Engineer: The target is a bacterial DUF5659 domain-containing protein: MKKPLAFHDIYCVAFADLKGIPIKLTREGNRVIFLLPDEPNTYRVLGEFNNNPSLPLLDFVTHLKKIRAQMIALRG

The starting binder is a nanobody: QVQLVESGGGLVQAGGSLRLSCAASGFTISSYHAYWYRQAPGKEREWVAAITDEDDRTRYADSVKGRFTISRDNAKNTVYLQMNSLKPEDTAVYYCNVFNPRSAFGEDNYWGQGTQVTVSA

Folding the sequences together gives this model.
Amino acid sequence: MKKPLAFHDIYCVAFADLKGIPIKLTREGNRVIFLLPDEPNTYRVLGEFNNNPSLPLLDFVTHLKKIRAQMIALRG
Amino acid sequence: QVQLVESGGGLVQAGGSLRLSCAASGFTISSYHAYWYRQAPGKEREWVAAITDEDDRTRYADSVKGRFTISRDNAKNTVYLQMNSLKPEDTAVYYCNVFNPRSAFGEDNYWGQGTQVTVSA
Repeated sequence: MKKPLAFHDIYCVAFADLKGIPIKLTREGNRVIFLLPDEPNTYRVLGEFNNNPSLPLLDFVTHLKKIRAQMIALRG
Repeated sequence: QVQLVESGGGLVQAGGSLRLSCAASGFTISSYHAYWYRQAPGKEREWVAAITDEDDRTRYADSVKGRFTISRDNAKNTVYLQMNSLKPEDTAVYYCNVFNPRSAFGEDNYWGQGTQVTVSA
């Protein structure tokens, strides 16, 4: 099993979630970190995010709210 | 001041090789994931290769796997892309991008200006 990529950035993670990348959350001390699979599709999607993509705005907001809710639930 | 500067592009015949460099100043590149992208005229920018910030894991797009190698020299604060067995379809502007995975709001996401690679038949 490949070691996952670890991120703190909720915005790139919400975009990845919208694109179908499986997102896992874990607690590290008082912080939540986001774990993405270390696979070519993840890097492609992150590259799309970094290149200022066009996307359905409310779909992104939906995914951002979902990820935020999961983060809050894990942190307490 | 933070800068990423690509170099090493040029005109080369098919089957040839080029080595691209991405030199960082104003920050330590070893703390960042580093990526190479390329954009051909009239096409969207596409991911080519990546190297992770600590354990130097590398990944490649299928179209370049086996021909391109990404590497990092932390002493020179530079990321490289070794391109072998070049094909005309590799013709593009190549961009270096770095991203701090510990950035919470995308503050540490930097792009270079790009370097042209032209592969002739």

With residues numbered sequentially along each chain, how does it sit?

Analyst: The complexes are modelled, so structures and binding outcomes alike are predictions rather than measurements. CDR3 lies against target Phe7, His8, Tyr11 and Asn50, while CDR2 arginines pair with target Asp38. Binder Tyr35 in CDR1 and framework residues Tyr37, Trp47 and Trp111 cover the target helix bearing Tyr43, Gly47 and Asn50.

Engineer: The first round changes Ser30 to Arg in CDR1, where the serine makes no lasting target contact. What happens?

Analyst: Predicted binding is unchanged. Arginine finds no steady partner either, so the start remains the working design.

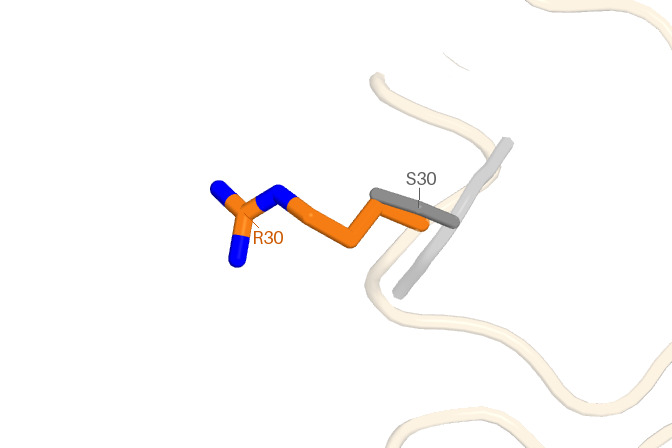
Ser30 to Arg, with the old side chain gray and the new one orange; target residues, blue in these close-ups, are too distant to appear. Dashes in these pictures mark polar contacts in a single prediction; the discussion ignores those that don't recur across predictions.

Engineer: What about Ala50 to Ser, Phe99 to Trp and Pro101 to Glu? Ala50 in CDR2 rests on target Tyr43. The two CDR3 residues touch target Phe7, and Pro101 shares a backbone hydrogen bond with target His8.

Analyst: Predicted affinity decreases sharply. No reliable bound arrangement emerges, so contacts cannot identify the cause.

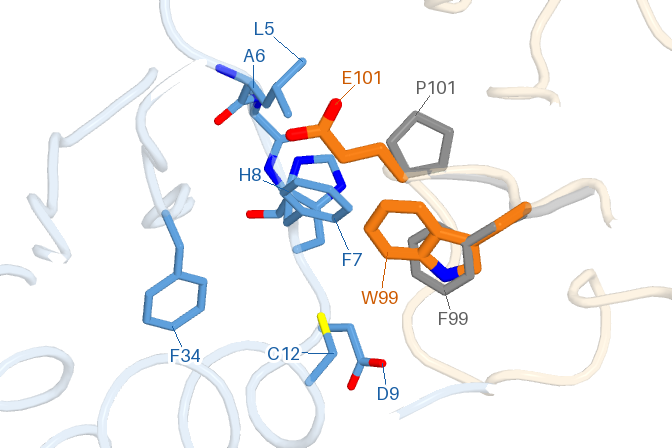
Phe99 to Trp and Pro101 to Glu, overlaid on the earlier pose near target Phe7, His8, Asp9 and Cys12.

Engineer: And Phe105 to Asn, removing the CDR3 ring that lies against target Tyr11?

Analyst: That is predicted to be neutral. Asparagine only grazes target Asp9, while binder Phe99 gains contact with target Cys12. The ring appears dispensable here.

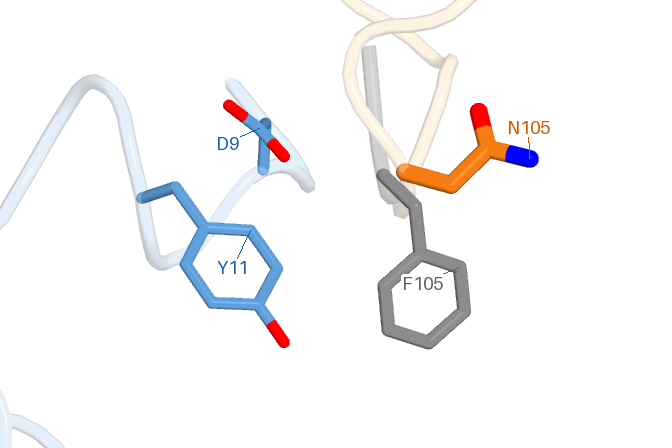
Phe105 to Asn beside target Asp9 and Tyr11.

Engineer: Next come Ser31 to Asn, Pro101 to Ile and Ala104 to Leu. Ser31 in CDR1 has no steady partner, Pro101 meets target Phe7 and His8, and Ala104 skims the target from His8 to Tyr11.

Analyst: The variant underperforms in silico and has no dependable placement. Disturbing CDR3 is a plausible cause, but no mutation is isolated.

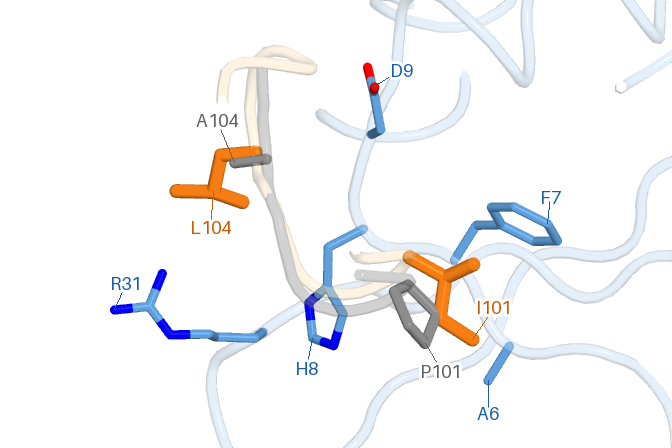
Pro101 to Ile and Ala104 to Leu near target Phe7, His8, Asp9 and Arg31.

Engineer: Ser103 in CDR3 brushes target His8 and Asp9. How does Ser103 to His fare?

Analyst: Predicted affinity stays about level. Binder Asn97 settles against target Asn50, but the histidine hardly reaches target Asp9 and probably adds little.

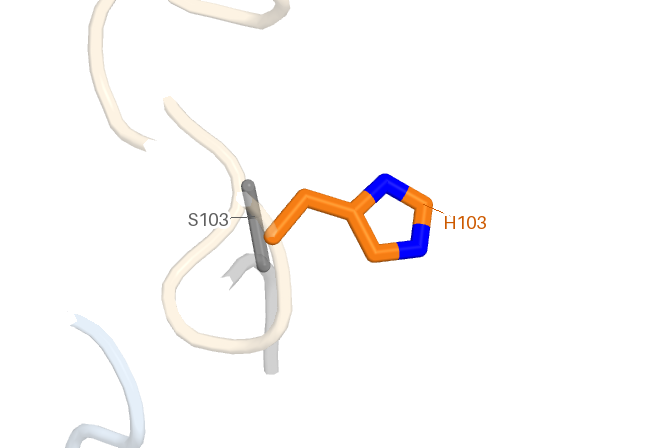
Ser103 to His, with no target residue near enough to draw.

Engineer: Consider Arg59 to Lys, Pro101 to Glu and Arg102 to Lys. Arg59 in CDR2 forms a salt bridge with target Asp38 and touches target Lys2 and Tyr43. Pro101 holds target Phe7 and His8, and Arg102 grazes that histidine.

Analyst: Together they are predicted to weaken binding. The complex is too uncertain to show why.

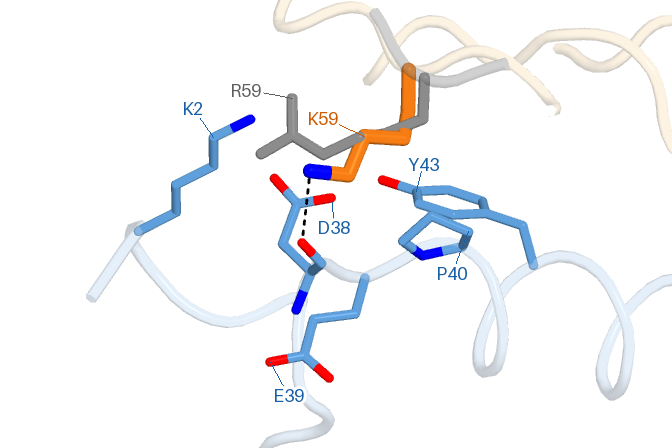
Arg59 to Lys among target Lys2, Asp38, Pro40 and Tyr43.

Engineer: What about Ser103 to Gly, at that light contact with target His8 and Asp9?

Analyst: Predicted binding is improved, and Gly103 enters the working design. It only brushes target Asp9, while binder Phe99 gains target Cys12. That contact also appeared in a neutral round, so the benefit may instead come from glycine's freedom to adopt loop shapes other residues resist.

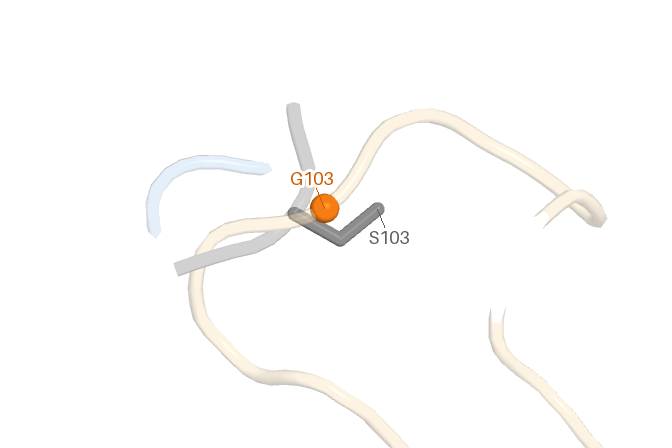
Ser103 to Gly, with no target residue within drawing range.

Engineer: Asn109 in CDR3 hydrogen-bonds to target Asn50. What does Asn109 to Ile do?

Analyst: It leaves predicted binding unchanged. Isoleucine nestles against target Phe49 and Asn50, perhaps making up for lost hydrogen bonds with nonpolar contact.

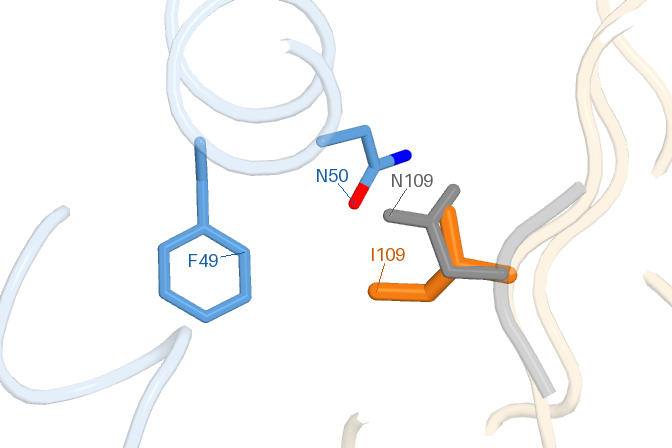
Asn109 to Ile beside target Phe49 and Asn50.

Engineer: How about Asp55 to Val, Asn97 to Leu and Phe105 to Gln? Asp55 in CDR2 pairs with target Lys3, Asn97 in CDR3 hydrogen-bonds to target Asn50, and Phe105 meets target Asp9, Tyr11 and Phe49.

Analyst: The set is predicted to be neutral. The salt bridge goes, but Leu97 still touches target Asn50, Gln105 keeps target Tyr11, and binder Tyr35 gains target Leu46. Losses and gains may balance.

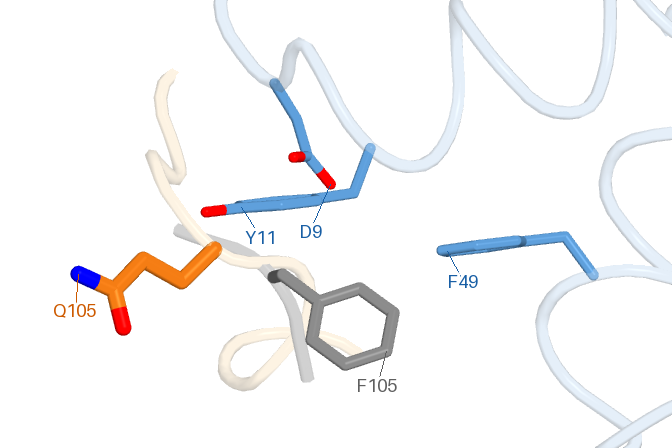
Phe105 to Gln near target Asp9, Tyr11 and Phe49.

Engineer: Arg57 in CDR2 bonds to the backbone of target Lys3 and forms a salt bridge with target Asp38. What follows from Arg57 to Ser?

Analyst: Predicted binding is reduced, and the binder's position becomes uncertain. Serine probably lacks the reach and charge for those interactions.

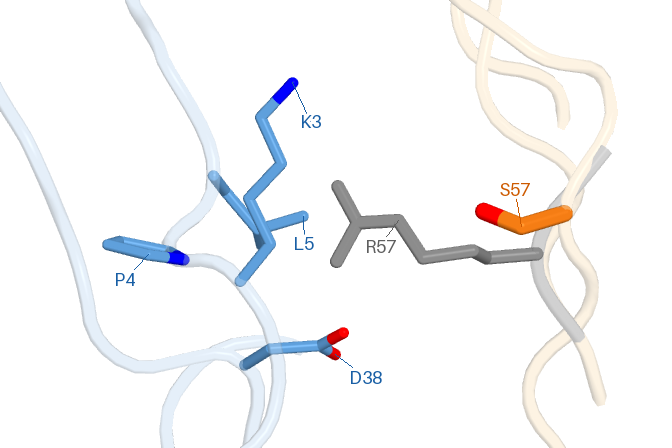
Arg57 to Ser near target Lys3, Pro4, Leu5 and Asp38.

Engineer: And Arg59 to Gly? This arginine also pairs with target Asp38, lying against target Tyr43 and near target Lys2.

Analyst: Predicted affinity increases greatly, so the working design takes Gly59. Glycine scarcely touches target Tyr43, and the helix contacts shift: binder Tyr35 trades target Tyr43 for Gly47 and Asn50, and binder Tyr37 gains target Asn51. Removing bulk, along with a positive charge near target Lys2, may let the binder seat better.

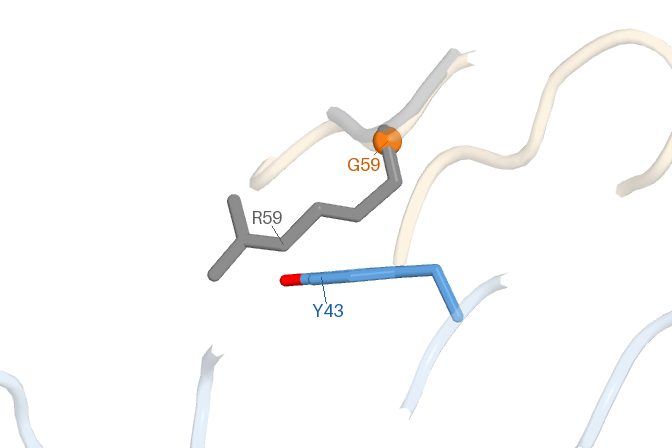
Arg59 to Gly beside target Tyr43, with the old binder overlaid on the new pose.

Engineer: Now take Arg57 to Met, Asn97 to Gly and Phe105 to Arg. Arg57 holds target Lys3 and Asp38, Asn97 bonds to target Asn50, and Phe105 touches target Tyr11.

Analyst: This is predicted to be strongly deleterious, with no trustworthy complex. Losing Arg57 is a likely contributor, given the serine result, though the other mutations may matter too.

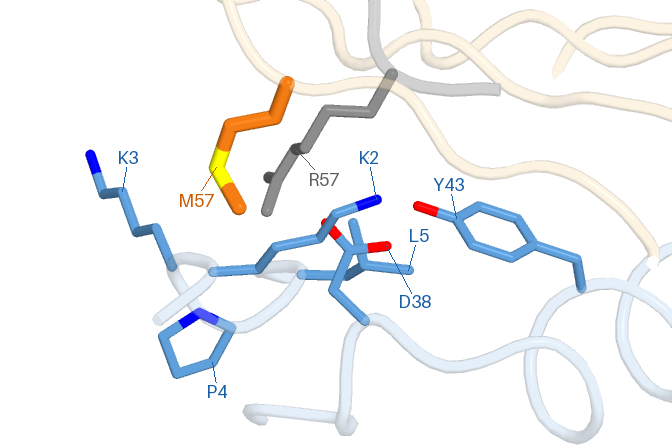
Arg57 to Met near target Lys3, Leu5, Asp38 and Tyr43.

Engineer: What about Pro101 to Arg alone, at the contact with target Phe7 and His8?

Analyst: Predicted binding is greatly reduced. Arginine lies against target Asp9 instead, the backbone hydrogen bond disappears, and binder Phe99 loses target Phe7. The long, positive side chain seems to displace the loop.

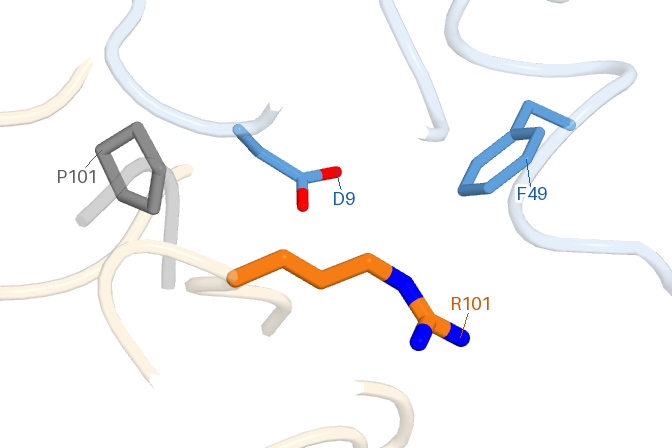
Pro101 to Arg near target Asp9 and Phe49, with the old binder overlaid on the new pose.

Engineer: Thr52 in CDR2 lightly touches target Leu5 and Tyr43. How does Thr52 to Ser do?

Analyst: It underperforms by a wide margin in silico and cannot be placed reliably. Such faint contacts do not explain that; threonine's branching might support the loop's shape.

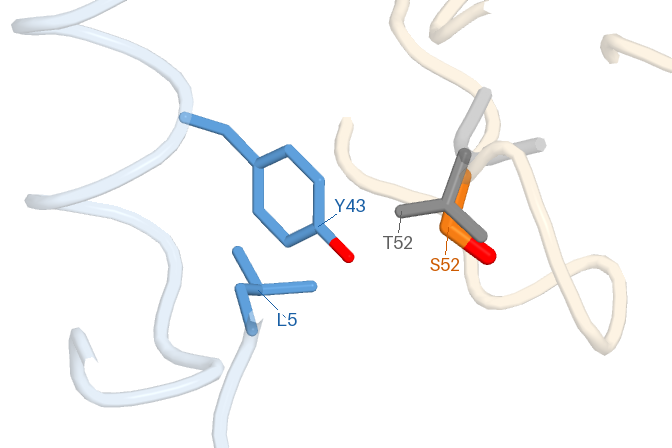
Thr52 to Ser beside target Leu5 and Tyr43.

Engineer: Next are Tyr35 to Leu, Ala50 to Lys and Arg102 to Tyr. Tyr35 covers target Gly47 and Asn50, Ala50 grazes target Tyr43, and Arg102 rests on target His8.

Analyst: They are predicted to weaken binding severely. Lys50 gains a salt bridge to target Asp38 and joins Leu35 on target Tyr43, while Tyr102 keeps target His8. However, binder His33 loses target Phe7, and the framework loses target Asn51. The binder apparently slips back toward its earlier seating.

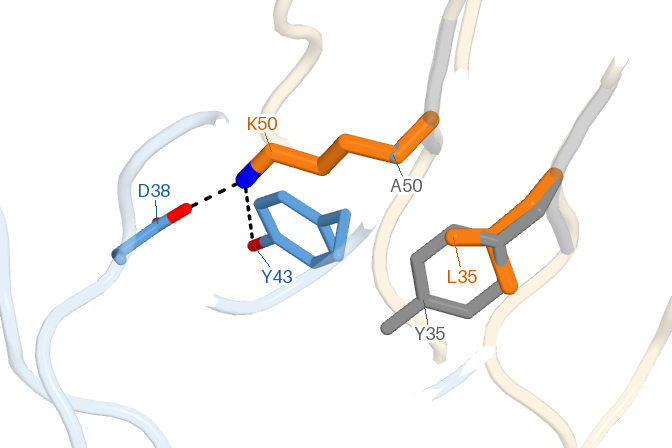
Tyr35 to Leu and Ala50 to Lys near target Asp38 and Tyr43, with the old binder overlaid on the new pose.

Engineer: And Arg102 to Lys, Phe105 to Val and Asn109 to Ser? The originals touch target His8, Tyr11 and, faintly, Asn50, respectively.

Analyst: Predicted affinity decreases. Lys102 and Val105 keep those partners, while Ser109 has no steady one. Smaller side chains may fill the interface less well, though their separate effects are unknown.

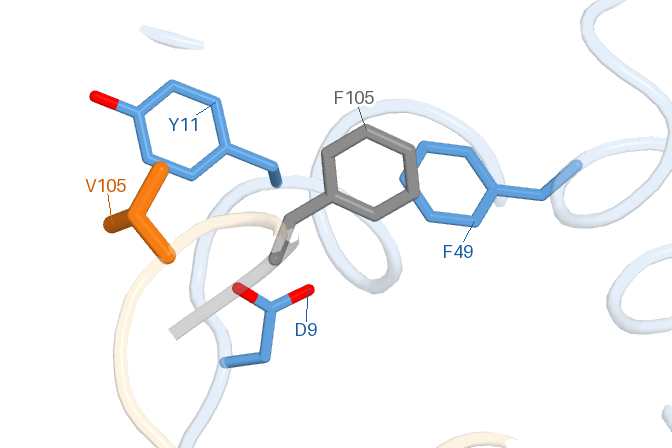
Phe105 to Val near target Asp9, Tyr11 and Phe49.

Engineer: What do Ala50 to Ser, Phe99 to Trp and Pro101 to Glu do in this working design? Ala50 grazes target Tyr43, Phe99 touches target Phe7, Asp9, Cys12, Phe49 and Asn50, and Pro101 meets target Phe7 and His8.

Analyst: The variant outperforms the working design in silico and replaces it. Ser50 still grazes target Tyr43, and Trp99 keeps the old partners except target Phe7. Glu101 touches that ring and hydrogen-bonds to target His8 and the backbone of target His8 and Asp9; a carboxylate is well suited to accepting such bonds. Binder Arg102 also gains a hydrogen bond to target His8. No mutation earns the credit alone. The same trio was predicted to be highly deleterious earlier, so Gly59, Gly103 or both probably allow it to fit.

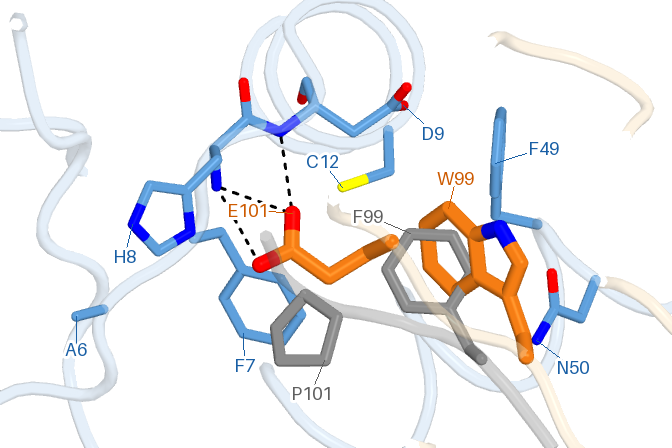
Phe99 to Trp and Pro101 to Glu among target Phe7, His8, Asp9, Cys12, Phe49 and Asn50.

Engineer: Which design is best overall?

Analyst: The one carrying Ser50, Gly59, Trp99, Glu101 and Gly103, predicted to bind far better than the start: QVQLVESGGGLVQAGGSLRLSCAASGFTISSYHAYWYRQAPGKEREWVASITDEDDRTGYADSVKGRFTISRDNAKNTVYLQMNSLKPEDTAVYYCNVWNERGAFGEDNYWGQGTQVTVSA

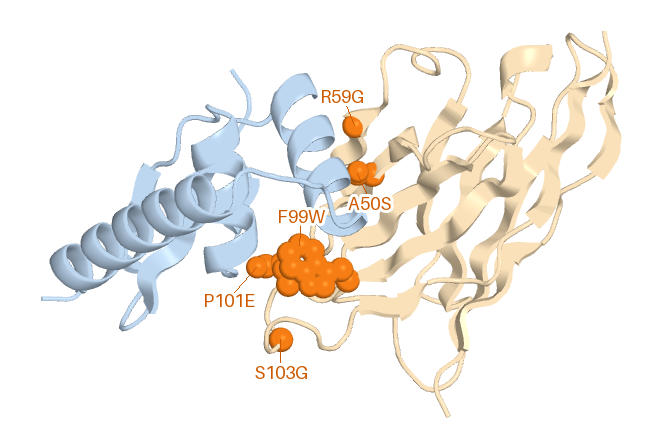
The whole final complex, with the target pale blue, the binder pale orange and side chains that differ from the start as orange spheres.

Engineer: What does this target want from a binder?

Analyst: The predictions favor an aromatic residue at binder position 99 against target Cys12, Phe49 and Asn50, and a residue at 101 that holds target Phe7 and His8: proline or, alongside Ser50, Trp99 and the glycines, glutamate. They favor Arg57 reaching target Asp38, threonine at 52, and glycine at 59 and 103. Binder aromatics Tyr35, Tyr37 and Trp47 cover the target helix around Gly47, while binder Arg45 bonds to target Asn51.

They disfavor serine at binder positions 52 or 57 and arginine at 101, as well as the combination placing Leu35 and Lys50 at the helix. Binder positions 97, 105 and 109 tolerate some substitutions, though other combinations involving them reduce predicted binding. Overall seating appears to matter more than an added salt bridge, and mutations disfavored in one background can be favored in another.